# Shaping a minibinder against an HTH cro/C1-type protein

The target is an HTH cro/C1-type domain-containing protein from Coriobacteriia.

Target sequence: MTRNNIASERVRLGMSQQDLADKLNVSRDSVKDWESGETAIRSSKLVEMADIFGCSLDYLMARTPERILRCAVA

Starting minibinder: SALEEFLDRIAELYKAGLTKEQFVEAVRSYAEENPGYKEAADTFIFVLDNAVEYNEDEDAEDVAKVFAYIVKQYEAR

The two are predicted to dock like this:
Amino acid sequence: MTRNNIASERVRLGMSQQDLADKLNVSRDSVKDWESGETAIRSSKLVEMADIFGCSLDYLMARTPERILRCAVA
Amino acid sequence: SALEEFLDRIAELYKAGLTKEQFVEAVRSYAEENPGYKEAADTFIFVLDNAVEYNEDEDAEDVAKVFAYIVKQYEAR
């Protein structure tokens, strides 16, 4: 199982699983499975979700705890 | 542009019919030749390994858009 921040970001925006599924034109079960980390996600849907949530892919896939990448050390 | 060249290379590699593992290694090797994109490539590989559905049905352009989005994130920080 892969950790991710899909559910937390969806909830932060006040969206149900069905609301997100409708925006992405997928089934609610797909959103449920993605949130659990049990299934891989189509590339187009990853980018769509990152855009909807306004966060980095690093954060969305739990590589970093920071939603937005901070400045690299100059 | 260097970004467009990297995206074209990713799309070419995706269309080559490689296994996921072969695709990842090819991207890693290409990133070594383009060190300005090293961080973005590392994230791209992480996302591929952990999240992306790797199959023939997805357009190579959509796969390349993942990388483009990552580059935008790193450029915006």

All structures and binding outcomes here are computed, not measured.

## Aromatic side chains and an acidic loop residue

Q: In binder helix 4, Tyr74 hydrogen-bonds to target Asp58 and rests against target Leu69. What happens when Tyr74Phe removes its hydroxyl?

A: Computed binding is about the same, and the starting design remains the running best. Phe74 only grazes target Asp58, while binder Val47 gains contact with target Leu57. The hydroxyl seems dispensable, unless that gain masks its loss.

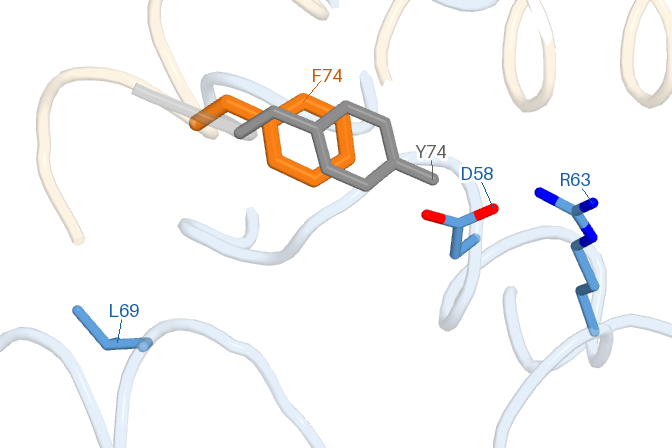
Tyr74Phe, with the old side chain in gray, the new one in orange, and target Asp58, Arg63 and Leu69 in blue. The close-ups each come from a single predicted structure, whose polar contacts are dashed; only those that persist from model to model count as bonds in the text.

Q: Binder Phe46, in helix 3, lies against target Met61 and Arg63. How does a negative charge, Phe46Glu, fare there?

A: It is predicted to bind more weakly and is dropped. Glu46 forms a salt bridge with target Arg63 but leaves Met61, and binder Thr43 loses its hydrogen bond to that arginine. The charge pair probably cannot replace the ring's broad packing surface.

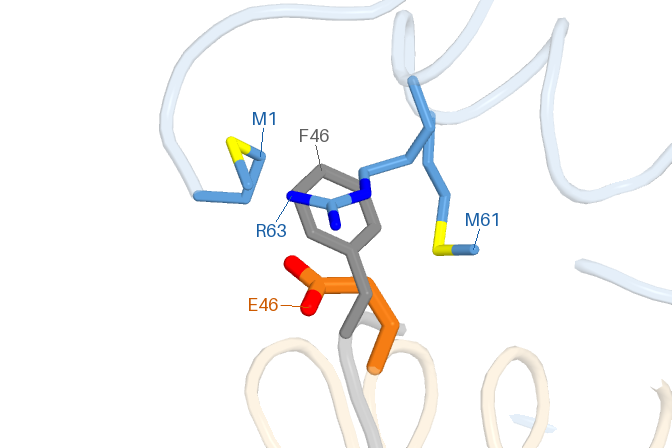
Phe46Glu beside target Met1, Met61 and Arg63.

Q: The binder's loop residue Glu58 touches target Arg42 and hydrogen-bonds to the side chain and backbone of target Ser43. What does Glu58Tyr do?

A: The prediction hardly moves, and glutamate stays. Tyr58 makes no lasting contact with the target, so the contacts do not explain the tie.

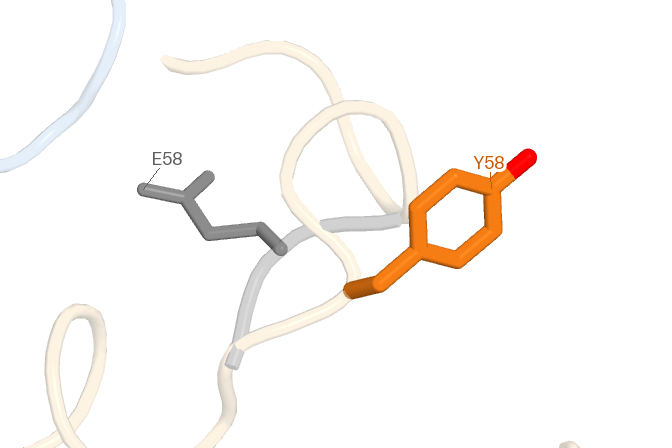
Glu58Tyr, with the old binder overlaid on the new pose and no target residue near enough to draw.

Q: Binder Tyr69, in helix 4, touches target Val47, Ala50, Asp51 and Leu57, and hydrogen-bonds to the target backbone at Ala50 and Cys55. What follows from Tyr69Thr?

A: The design comes out ahead in the prediction and becomes the running best. Thr69 touches only target Leu57, so added contact is not the reason. Perhaps a bulky ring fits awkwardly here, and a small side chain lets the helix settle more comfortably.

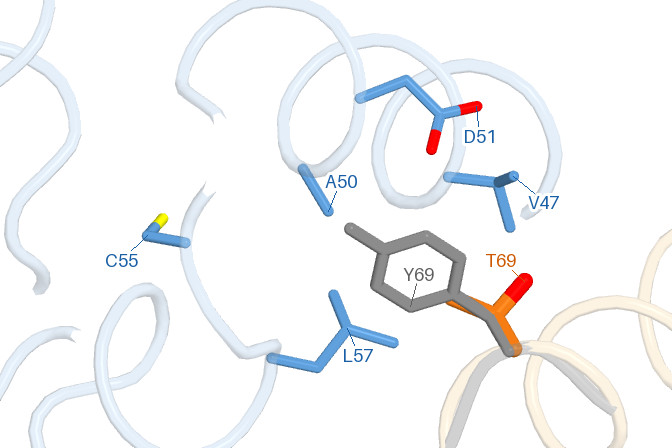
Tyr69Thr among target Val47, Ala50, Asp51, Cys55 and Leu57.

## Helix 3 and the loop beyond it

Q: Binder Phe46 still leans on target Met61 and Arg63. What if Phe46Ala trims it to a methyl group?

A: Computed binding goes down, so phenylalanine is retained. Ala46 reaches only target Arg63, and binder Thr43 again loses its bond to that residue. Both swaps at this position suggest that the ring supplies packing and helps hold the arginine in place.

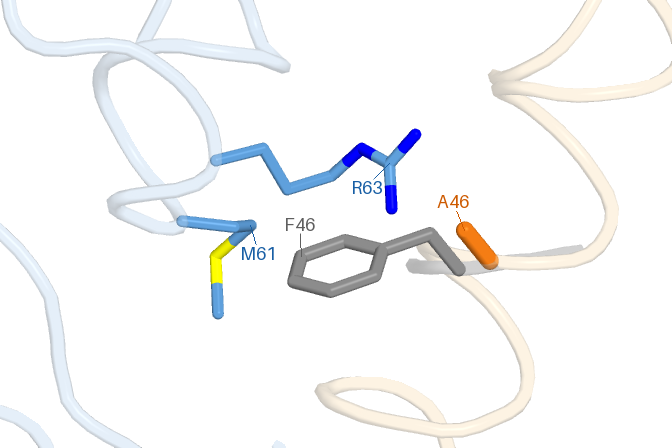
Phe46Ala next to target Met61 and Arg63.

Q: Binder Thr43, in helix 3, sits against target Asp58 and hydrogen-bonds to both Asp58 and Arg63. How does another polar residue do, in Thr43Asn?

A: This is expected to be a much weaker binder, and it is set aside. Asn43 keeps the bond to target Asp58 but not to Arg63, and binder Ala51 loses touch with target Leu46. Threonine's compact shape and its hydroxyl, which can both donate and accept, may suit this acid and base pair especially well.

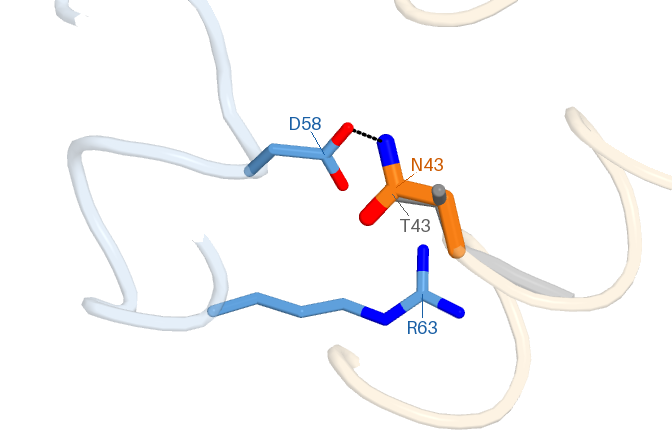
Thr43Asn with target Asp58 and Arg63.

Q: In the loop after helix 3, binder Val52 only brushes target Ala40, Ile41, Ser43 and Leu46. What comes of Val52Leu?

A: The design is predicted to bind more tightly, and the swap joins Tyr69Thr in the running best. Leu52 takes over the contact with target Leu46 from binder Ala51, and binder Glu53 now packs against target Ile41. Leucine's extra reach probably fills a hydrophobic gap that valine leaves open.

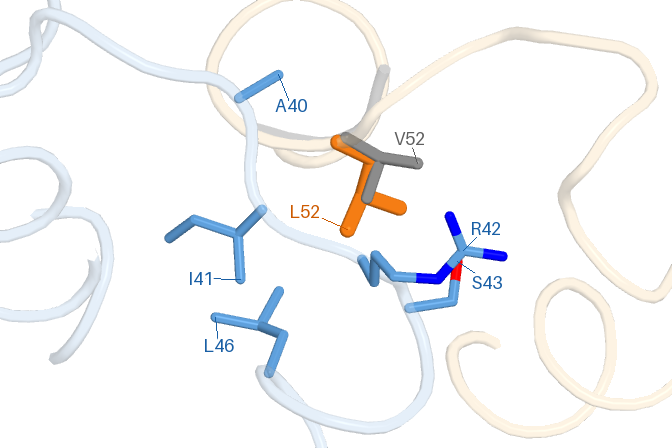
Val52Leu near target Ala40, Ile41, Arg42, Ser43 and Leu46.

## The binder's C-terminal region

Q: Arg77, the binder's terminal residue, lies along the target loop at Leu69, Arg70 and Cys71. What is the effect of Arg77Phe?

A: Computed binding falls sharply, and arginine stays. Phe77 still meets target Leu69 and Arg70 but misses Cys71, while binder Thr69 parts from target Leu57. A flexible, charged side chain may suit the chain end better than a rigid ring, though these modest contact changes hardly explain so large a drop.

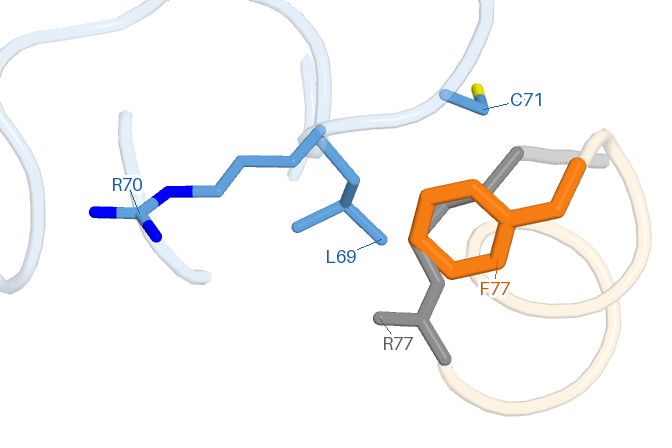
Arg77Phe alongside target Leu69, Arg70 and Cys71.

Q: Binder Gln73, in helix 4, rests on target Ser56 and hydrogen-bonds to the target backbone at Cys55 and Leu57. Where does Gln73Asp lead?

A: It comes out far behind in the prediction and is discarded. Asp73 keeps the contacts with target Ser56 and Leu57 and adds a salt bridge to target Arg70, but the Cys55 bond goes. Binder Thr43 and Tyr74 also lose their bonds to target Asp58. Aspartate is shorter and its side chain cannot donate a hydrogen bond, which likely disrupts the pairing with the backbone.

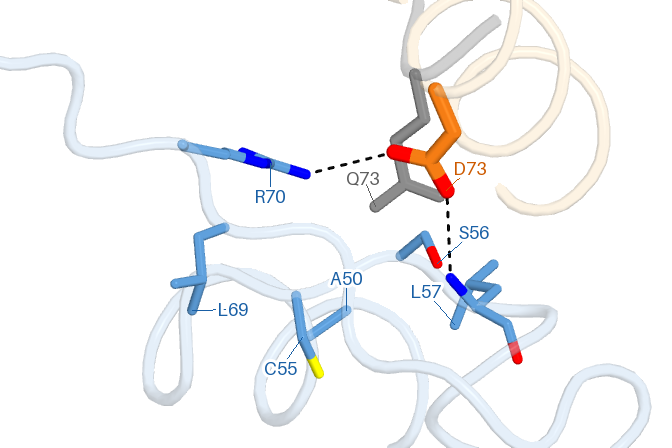
Gln73Asp with target Cys55, Ser56, Leu57, Arg70 and their neighbors.

Q: Binder Tyr74 packs against target Asp58 and Leu69 and hydrogen-bonds to the aspartate. How does the branched, aliphatic Tyr74Ile compare?

A: A weaker binder is expected, so the running best keeps tyrosine. Ile74 has no consistent contact with the target. Since phenylalanine is tolerated in the earlier round, the ring's size or shape seems to matter more than the hydroxyl.

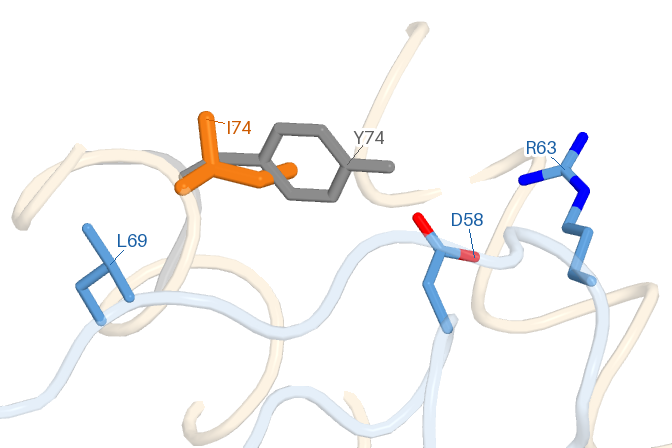
Tyr74Ile with target Asp58, Arg63 and Leu69.

## The hydrophobic middle of the interface

Q: Binder Val47, in helix 3, just skims target Leu46, Leu57 and Met61. What does Val47Leu change?

A: Computed binding goes up, and the swap is carried into the running best. Leu47 packs against all of those residues, and binder Asp62 gains contact with target Ser44. Binder Phe46 gives up target Met61, and binder Asp57 loses a backbone hydrogen bond to target Arg42. Better filling of the hydrophobic patch plausibly outweighs these losses.

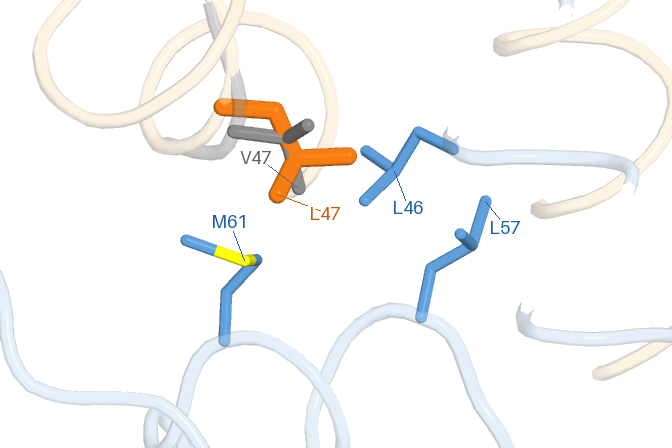
Val47Leu facing target Leu46, Leu57 and Met61.

Q: With binder Leu47 now against target Leu46, Leu57 and Met61, what about the more flexible Leu47Met?

A: The two are about level in the prediction, and leucine remains. Met47 holds on to target Leu57 and Met61 but not Leu46, and binder Thr43 loses its bond to target Asp58. The position apparently accepts either hydrophobic side chain, both of which reach farther than valine.

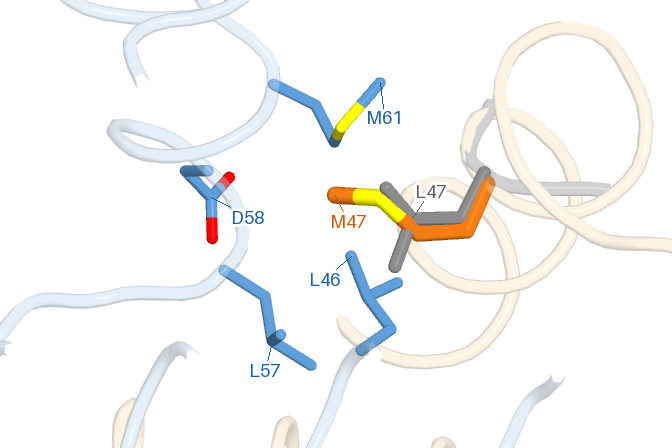
Leu47Met with target Leu46, Leu57, Asp58 and Met61.

Q: At the end of helix 3, binder Ala51 touches target Met61 and shares a backbone-to-backbone hydrogen bond with target Ile41. How does Ala51Val turn out?

A: Predicted binding is essentially unchanged, so alanine stays. Val51 preserves those interactions and adds packing against target Ile41, while binder Thr43 loses its bond to target Arg63. Gain and loss may cancel, and the backbone bond forms with either side chain.

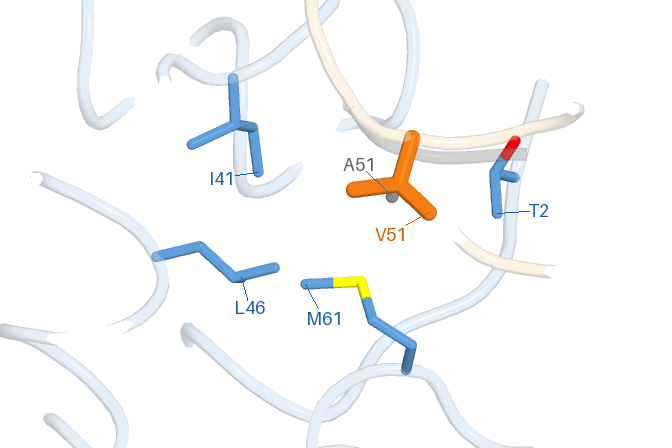
Ala51Val among target Thr2, Ile41, Leu46 and Met61.

## Along helix 4 and the edge of helix 3

Q: Binder Thr69 touches only target Leu57. What happens when Thr69Trp puts a large ring there?

A: The design is predicted to bind more weakly, and threonine is kept. Trp69 spreads over target Val47, Ala50, Asp51 and Leu57, but binder Gln73 loses its bond to target Cys55 and binder Asp62 leaves target Ser44. With tyrosine and tryptophan both behind threonine in the prediction, bulk here probably disturbs how helix 4 sits.

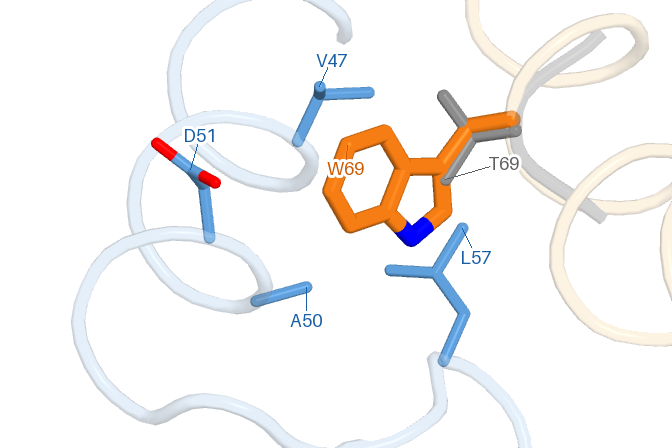
Thr69Trp with target Val47, Ala50, Asp51 and Leu57.

Q: Binder Asp42, in helix 3, makes only glancing contact with target Arg63. Does removing its charge with Asp42Thr matter?

A: Computed binding holds steady, and the swap is not adopted. Thr42 is likewise at the fringe of target Arg63, which suggests that this position contributes little.

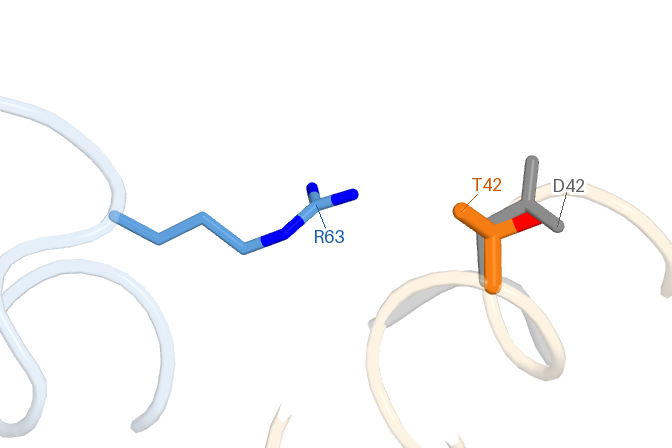
Asp42Thr near target Arg63.

Q: Binder Gln73 still lies on target Ser56 and bonds to the backbone of target Cys55 and Leu57. What if Gln73Asn keeps the amide on a shorter side chain?

A: A far weaker binder is expected, and glutamine stays. Asn73 retains target Ser56 and Leu57 but loses the Cys55 bond, just as aspartate does. Packing also lapses between binder Leu47 and target Leu46, and between binder Tyr74 and target Asp58. Because the neutral and charged replacements both fare badly, length is the likely requirement.

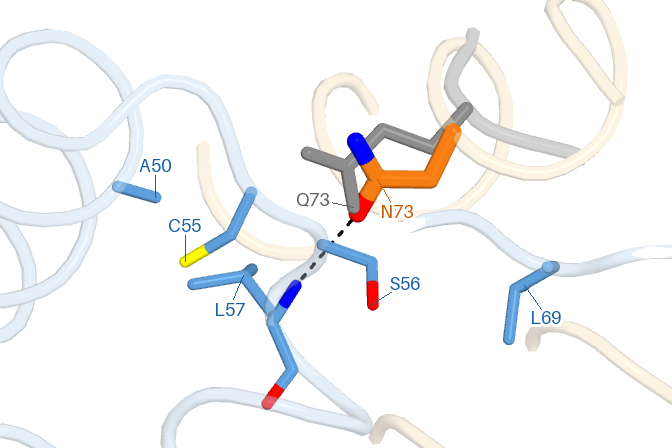
Gln73Asn with target Ala50, Cys55, Ser56, Leu57 and Leu69.

Q: Binder Val66, in helix 4, sits against target Ser43 and Val47. What does Val66Leu bring?

A: The prediction is roughly a tie, leaving the running best as it is. Leu66 additionally reaches target Leu57, but binder Leu47 slips off target Leu46 and binder Glu58 loses a salt bridge to target Arg42. The extra bulk seems to redistribute contacts without improving the fit.

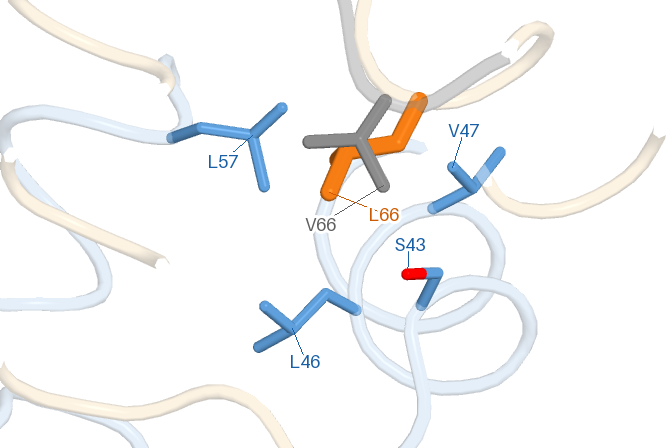
Val66Leu beside target Ser43, Leu46, Val47 and Leu57.

## The whole interface

The best design overall carries Val47Leu, Val52Leu and Tyr69Thr. It is predicted to bind far more tightly than the starting design, and its interface is modelled with confidence.

Final sequence: SALEEFLDRIAELYKAGLTKEQFVEAVRSYAEENPGYKEAADTFIFLLDNALEYNEDEDAEDVAKVFATIVKQYEAR

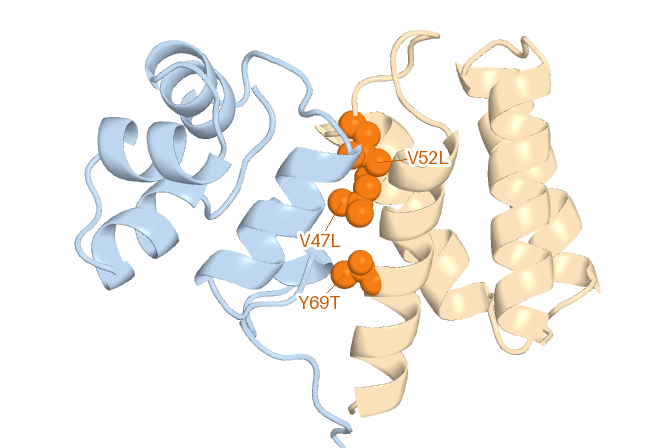
The final complex, with the target in pale blue, the binder in pale orange, and the side chains changed by Val47Leu, Val52Leu and Tyr69Thr as orange spheres.

The predictions favor hydrophobic side chains long enough to reach the target's Leu46, Leu57 and Met61 patch: leucine or methionine at binder position 47, and leucine at 52. At binder position 69 they favor a small threonine over a large aromatic, even though the aromatics touch more of the target.

Around that patch, they favor binder Gln73 to span the target backbone at Cys55 and Leu57, binder Thr43 to face target Asp58 and Arg63, and binder Arg77 to lie along target Leu69 and Arg70. Aromatic rings are preferred at binder positions 46 and 74. The backbone of binder Ala51 and Glu53 pairs with target Ile41 in the model, while binder positions 42, 51, 58 and 66 tolerate the swaps tried.

The changes to avoid, going by the predictions, are shortening binder Gln73, putting asparagine at 43 or phenylalanine at 77, removing the rings at 46 and 74, and giving up a well-fitted side chain for a new salt bridge.